# A minibinder against a bacterial ubiquitin-like domain

A proline, an unusual residue for a β strand, sits among hydrophobic and acidic side chains on the target, a bacterial ubiquitin-like domain-containing protein. A helical, 67-residue minibinder addresses this patch. All structures and binding outcomes here come from computer prediction, not laboratory measurement.

Target sequence: MNQHQHDSQNKMHLTILVDGIPKEEDFVSNLKVEEVIKMLLPPGEKQNWEKYILSDRENKLDTSKSLEDNGVKENDVLSLTQKDGGGGHLDF

Starting binder: PSRAMAPFLILRRALRRQIRRMRRRLAAGEGVTPAEVEAQERKHAALLRRFGRRSNLDPAVVEALIQ

Computed backbone of the complex, before any changes:
């Protein structure tokens, strides 16, 4: 069988709000959320990926599951945010 | 009513917040110019239009909401 001519069919297009700034990216649909977070972080911050949350509206995505297993769909808008230590900045 | 309308509105709200932050920096003299704000607004409109096209939203509705 020749290589699949629809490689883009294994990808989904998303808009990720990183600190409220939109970034359009294509991701492989079965990519784990942990890896998505790592890809969105600058090189020196990738090791701190656990400090971050990828969210669909108010629903945190399970980092051990893929985008598709979390129910993420083509053209969804997600947010990458740093975890609050107890539900707010007041825990600094 | 499209299922993509809620994500569209979420995106639009985030983009408006970004513009508000830029305008605060402009007012504070913190390295933002009026031209940069206008350029950013154009980028936001283009993004919302692309989102609408990819999500099969009615173009007339998209244009009304960009205003």
């Amino acid at each position: 069988m020749n290589q699949h001519q629809h490689d883009s069919q294994n990808k989904m297009h998303l808009t990720i709000l990183v600190d409220g700034i939109p970034k359009e990216e294509d991701f492989v649909s079965n990519l784990k959320v942990e890896e998505v977070i790592k890809m969105l972080l600058p090189p020196g911050e990738k090791q701190n990926w656990e400090k971050y949350i990828l969210s669909d509206r108010e629903n945190k995505l399970d980092t051990s599951k893929s985008l598709e297993d979390n129910g993420v769909k083509e053209n969804d808008v997600l947010s990458l945010t740093q975890k609050d230590g107890g539900g707010g900045h007041l825990d600094f | 009513p499209s299922r993509a309308m809620a994500p569209f509105l979420i995106l639009r709200r985030a983009l408006r917040r970004q513009i508000r932050r830029m305008r605060r920096r402009l007012a504070a003299g913190e390295g933002v110019t009026p031209a940069e704000v206008e350029a950013q607004e154009r980028k936001h409109a283009a993004l919302l239009r692309r989102f609408g096209r990819r999500s099969n939203l009615d173009p007339a509705v998209v244009e009304a909401l960009i205003q």

Each mutant is compared with the working design, the best so far. Residues belong to the binder unless marked as the target's.

## Helix 1 and the target's strands

In helix 1, P7 rests on target V77, and Q18 grazes target G20, I21 and P22. Can you say whether P7A with Q18R raises predicted binding?

Result: It does, and this becomes the working design. A7 skims target N75 and V77, R18 makes the same light contacts as Q18, and R3 now hydrogen-bonds to the backbone of target G71 and lies against target K73. Removing proline may let the helix start settle differently, though neither change is isolated.

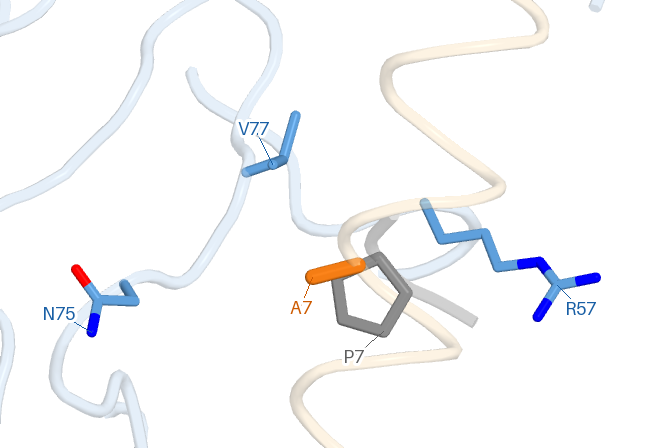
P7A near target R57, N75 and V77, with the old side chain gray, the new one orange and target residues blue. Each close-up shows one of several predicted models, with close polar atoms joined by dashes; the text follows the consensus of the predictions, so the two can differ.

F51 in helix 2 lies against target V77. If F51N were adopted, would it be worth keeping?

Result: No, predicted binding falls steeply, and the model finds no reliable placement. Asparagine is probably too small to cover the valine as a ring does.

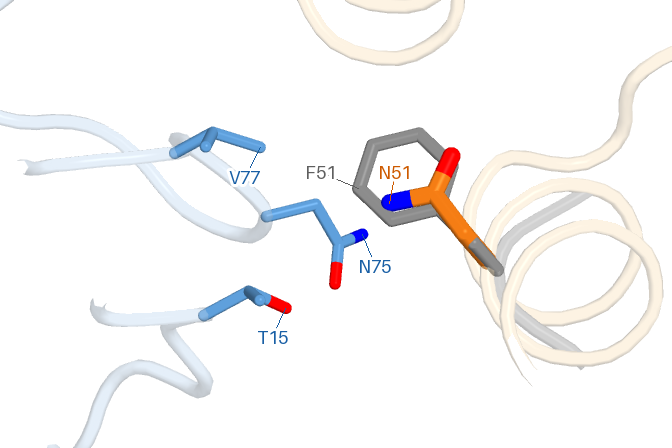
F51N, laid onto the earlier pose, near target T15, N75 and V77.

R3 contacts target G71, K73 and D76; A14 meets target L17; L15 meets target P22; and R54 in helix 2 engages target H13, E74 and N75. Is it true that R3K, A14P, L15T and R54K would leave predicted binding unaffected?

Result: No, it drops sharply, with no trustworthy complex. Proline disrupts helices and lysine offers fewer hydrogen bonds than arginine, but the blame cannot be divided.

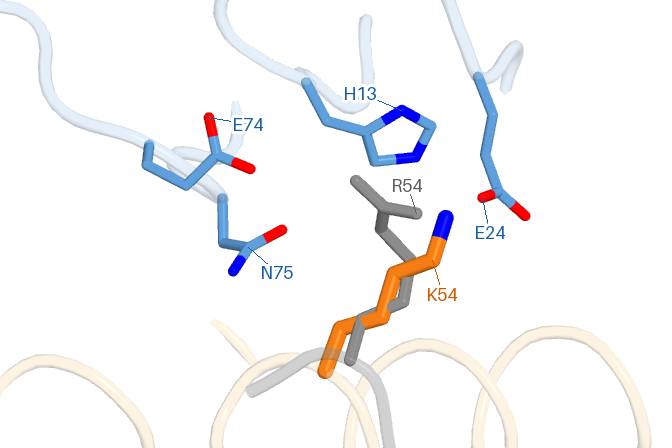
R54K near target H13, E24, E74 and N75.

L15 sits on target P22, while R17, also in helix 1, has no lasting contact. What is the predicted effect of L15W with R17H?

Result: Negative. W15 still meets the proline, L11 joins it, and H17 stays out of contact. Tryptophan may be too bulky here, though R17H could contribute.

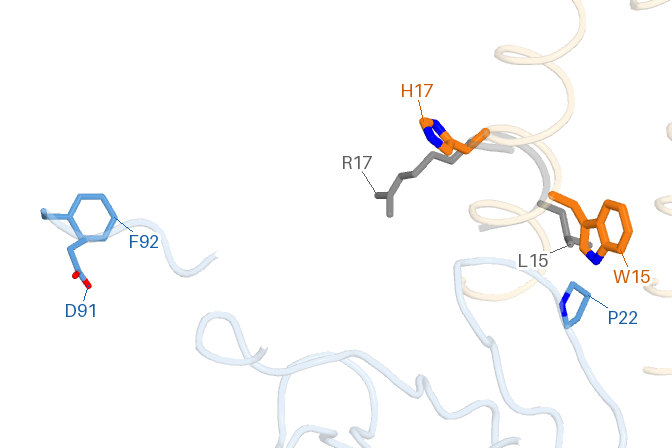
L15W and R17H, with target P22, D91 and F92.

Should we expect L15V, replacing that same leucine on target P22, to leave binding intact or alter it?

Result: Alter it for the better, by prediction, and V15 enters the working design. Both V15 and L11 touch the proline. L11 also did so with tryptophan, so the gain may instead reflect the closer fit a compact side chain allows.

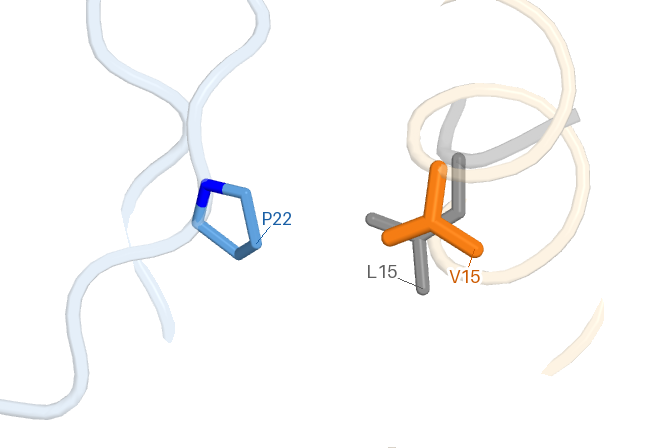
L15V beside target P22.

## Helix 3 and the contact face

V61 and A64 in helix 3 have no persistent target contact. Relative to the working design, would V61E with A64R be expected to raise or lower binding?

Result: Lower it, most likely. Neither new side chain engages the target, so contacts do not explain the decline.

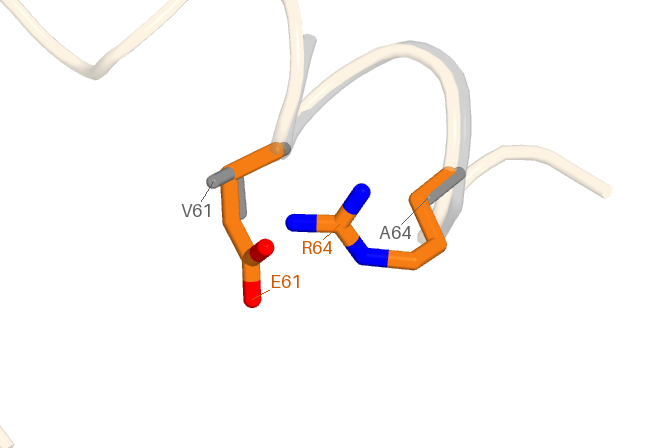
V61E and A64R, with no target residue close enough to draw.

In helix 1, R3 holds target G71, K73 and D76, A6 brushes target R57, A14 meets target L17, and R18 leans on target I21. Can you say whether R3K, A6L, A14P and R18Q raise predicted binding?

Result: They don't; they lower it greatly. K3 only grazes target D76, L6 still brushes target R57, P14 touches target L17 and G20, and Q18 loses contact. A7 leaves target V77, and R54 loses a hydrogen bond to target N75. Such scattered losses suggest a shifted helix, perhaps from the proline.

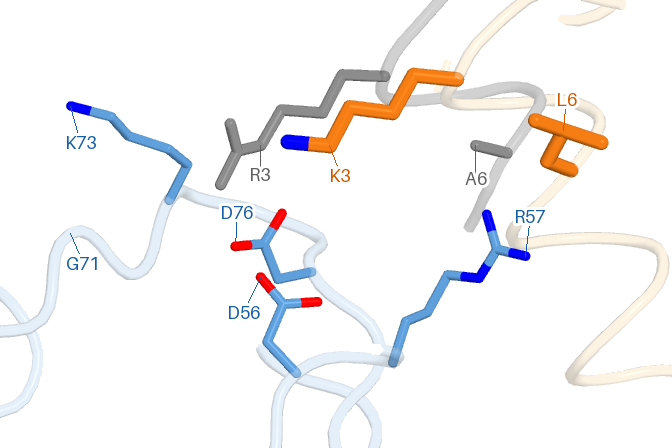
R3K and A6L near target D56, R57, G71, K73 and D76.

L47 in helix 2 spans target P22 and E24. Would L47Y be worth keeping if adopted?

Result: No, predicted binding declines steeply. Y47 touches only the proline, and R54 switches its salt bridge from target E74 to E24. The larger ring may displace helix 2.

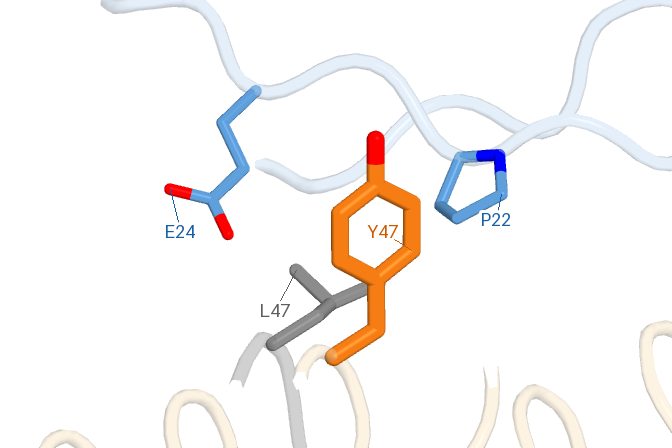
L47Y beside target P22 and E24.

In helix 1, A7 rests on target V77 and L11 on target P22. Is it true that A7P with L11I would leave predicted binding unaffected?

Result: No, it falls a long way. P7 keeps the valine contact, I11 touches target T15, P22 and V77, and R54 settles against target N75. However, R3 loses its hold on target G71, K73 and D76. This mirrors the first mutant and casts suspicion on proline, without clearing isoleucine.

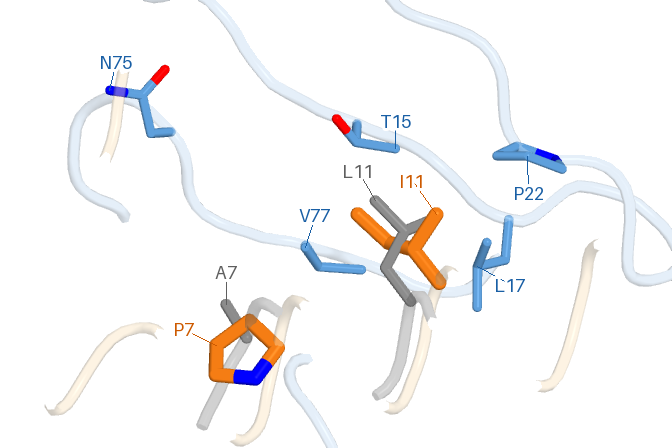
L11I and A7P near target T15, L17, P22, N75 and V77.

## The arginines at the interface

R54 lies against target H13, forms a salt bridge with target E74, and hydrogen-bonds to target N75, including its backbone. What is the predicted effect of R54H?

Result: Negative, strongly so. H54 retains only the backbone bond to target N75. Shorter and mostly uncharged, histidine probably cannot span this polar cluster.

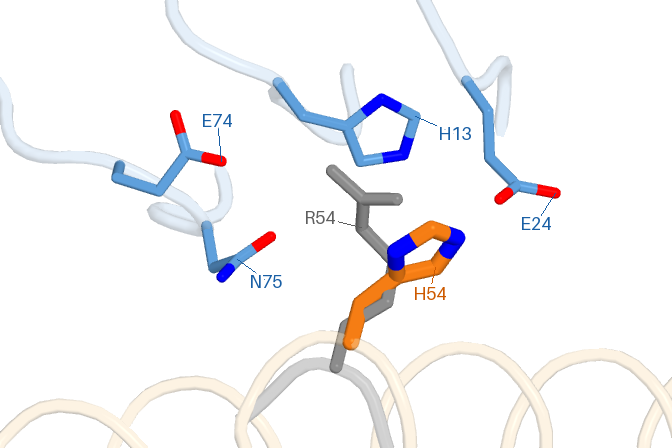
R54H near target H13, E24, E74 and N75.

R18 in helix 1 leans on target I21. Should we expect R18D to leave binding intact or alter it?

Result: Leave it about intact, by prediction, and R18 stays. D18 touches the same isoleucine, suggesting that charge matters little here.

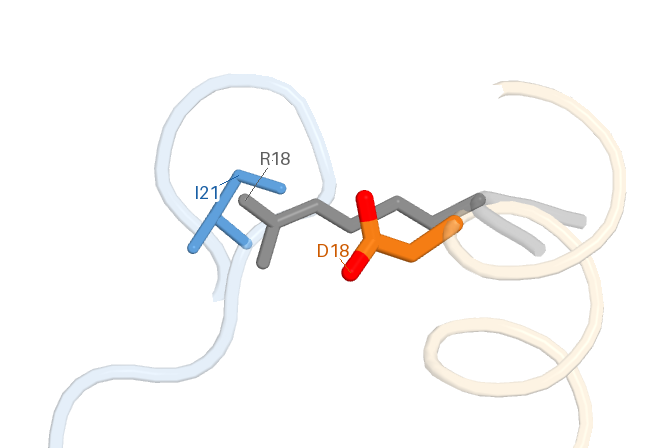
R18D beside target I21.

R50 in helix 2 forms a salt bridge with target E24. Would R50Y be expected to raise or lower binding relative to the working design?

Result: Lower it, most likely by a large margin. No dependable binding arrangement emerges. Tyrosine cannot supply the positive charge that the glutamate appears to need.

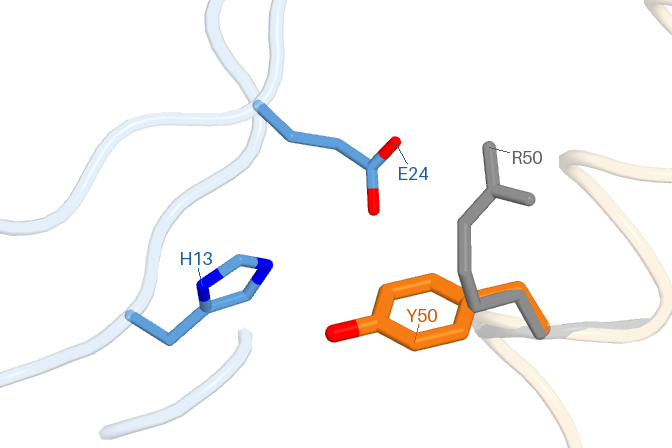
R50Y, laid onto the earlier pose, near target H13 and E24.

## The scaffold and the surface around target V77

F51 covers target V77, while A35 and H44 in helix 2 and V61 in helix 3 have no lasting target contact. Can you say whether A35E, H44D, F51H and V61E raise predicted binding?

Result: They don't; it falls sharply, and the binder cannot be placed reliably. Three added acids might disturb the fold or repel the acidic site, but no single change is isolated.

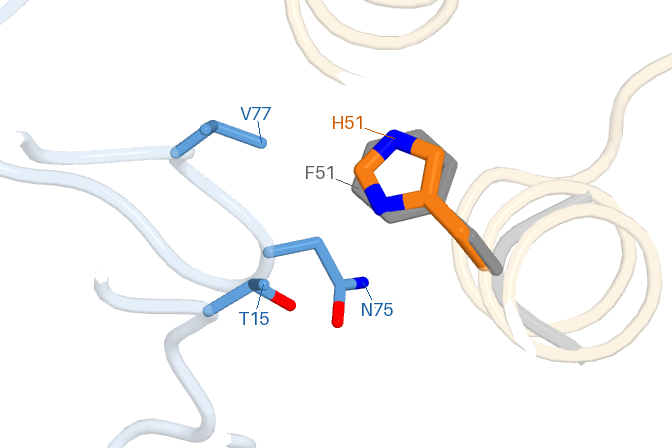
F51H, laid onto the earlier pose, near target T15, N75 and V77.

A64 in helix 3 stays clear of the target. Would A64R alone be worth adopting?

Result: Not especially; predicted binding hardly moves, and A64 stays. R64 also makes no lasting contact. The earlier decline therefore seems to involve V61E, alone or in that pairing.

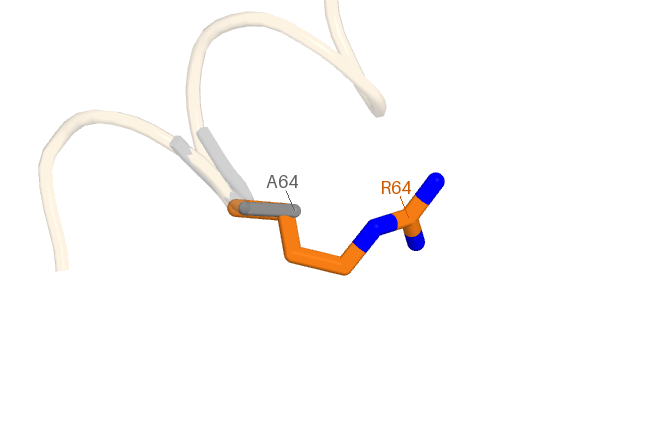
A64R, with no target residue close enough to draw.

In helix 1, A7 touches target V77 and V15 touches target P22. Is it true that A7D with V15L would leave predicted binding unaffected?

Result: No, it drops. D7 keeps the valine contact, hydrogen-bonds to its backbone and pairs with target R57, but sits near the like charge of target D76. L15 meets the proline, L11 leaves it, and R3 loses target G71 and K73. Repulsion may offset the new bonds, although undoing L15V could itself explain the drop.

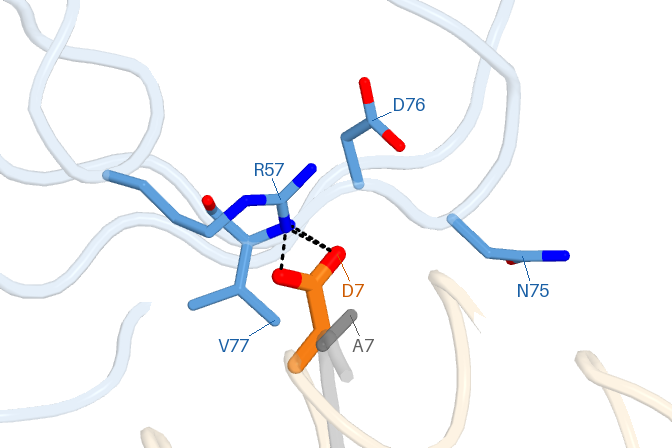
A7D near target R57, N75, D76 and V77.

## Where helices 1 and 2 meet the target

A6 brushes target R57, L11 meets target P22, L47 spans target P22 and E24, and R54 engages target H13, E74 and N75. What is the predicted effect of A6D, L11M, L47F and R54Y?

Result: Negative, and heavily so, with no credible complex. A ring at 47 and the loss of R54 both echo earlier setbacks, making them plausible causes.

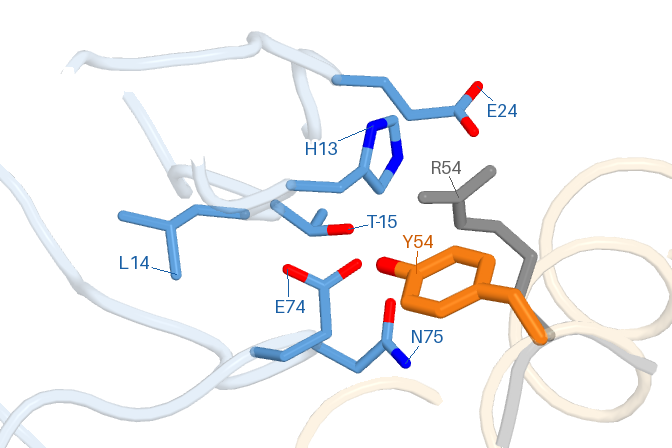
R54Y, laid onto the earlier pose, near target H13, L14, T15, E24, E74 and N75.

V15 touches target P22, and R54 holds target H13, E74 and N75. Should we expect V15N with R54I to leave binding intact or alter it?

Result: Alter it, much for the worse by prediction; the binder's position becomes uncertain. The pair puts a polar group by the proline and a hydrophobic one in the polar cluster, and either could be responsible.

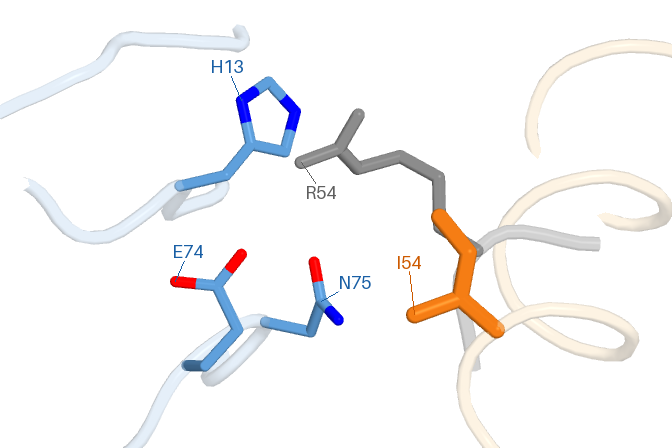
R54I near target H13, E74 and N75.

F51 covers target V77, while H44 in helix 2, N56 in the following loop and V61 in helix 3 make no lasting target contact. Would H44D, F51H, N56G and V61E be expected to raise or lower binding relative to the working design?

Result: Raise it, most likely, and all four are carried forward. H51 stays on the valine and adds a hydrogen bond to the backbone of target N75. The other new residues stay out of contact, and V15 leaves target P22.

Histidine may suit this spot by combining a ring with a polar group, but its share is unknown. Three of these changes fared badly with A35E in place of N56G. Either A35E hurts, glycine helps the loop turn, or both.

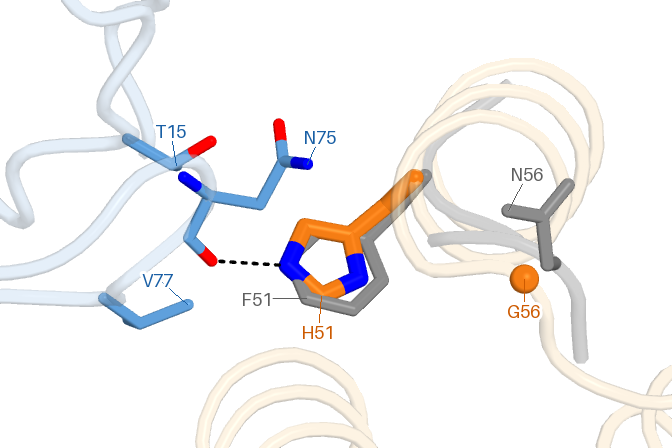
F51H and N56G, with target T15, N75 and V77.

## What this target wants from a binder

The best design overall carries P7A, L15V, Q18R, H44D, F51H, N56G and V61E. Its predicted binding is far better than the starting binder's, and its interface is modelled with confidence.

Final binder: PSRAMAAFLILRRAVRRRIRRMRRRLAAGEGVTPAEVEAQERKDAALLRRHGRRSGLDPAEVEALIQ

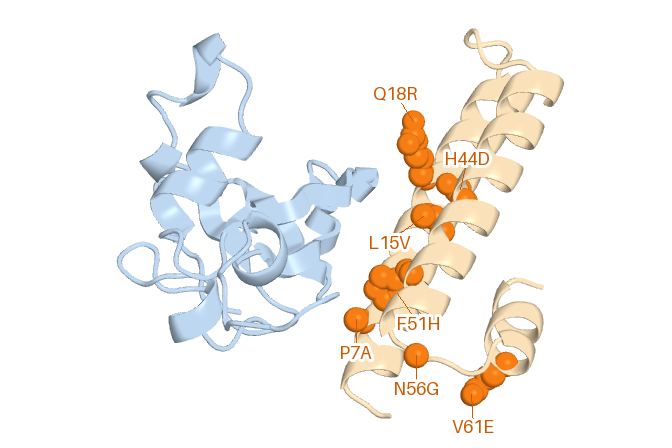
The final complex, with the target pale blue, the binder pale orange and side chains that differ from the start as orange spheres.

The predictions favor a hydrophobic center. A7 and I10 cover target V77, A14 meets target L17, and L11 and L47 flank target P22. Valine is preferred to leucine at 15, even though its direct contact fades in the final design. Position 51 appears to need a ring against target V77, either phenylalanine or, in the final combination, histidine.

Around this center, the predictions favor arginines facing the target's acids: R50 with target E24, R54 with target E74 and nearby H13 and N75, and R3 with target D56 and D76. The evidence is clearest at 50 and 54, where single changes are costly. Positions 18 and 64 tolerate the changes tried alone.

The predictions argue against tyrosine at 47, asparagine at 51 and uncharged replacements at 50 or 54. Less certainly, since they come only in combinations, they also argue against proline at 7 or 14, aspartate at 7, and bulky or polar side chains at 15.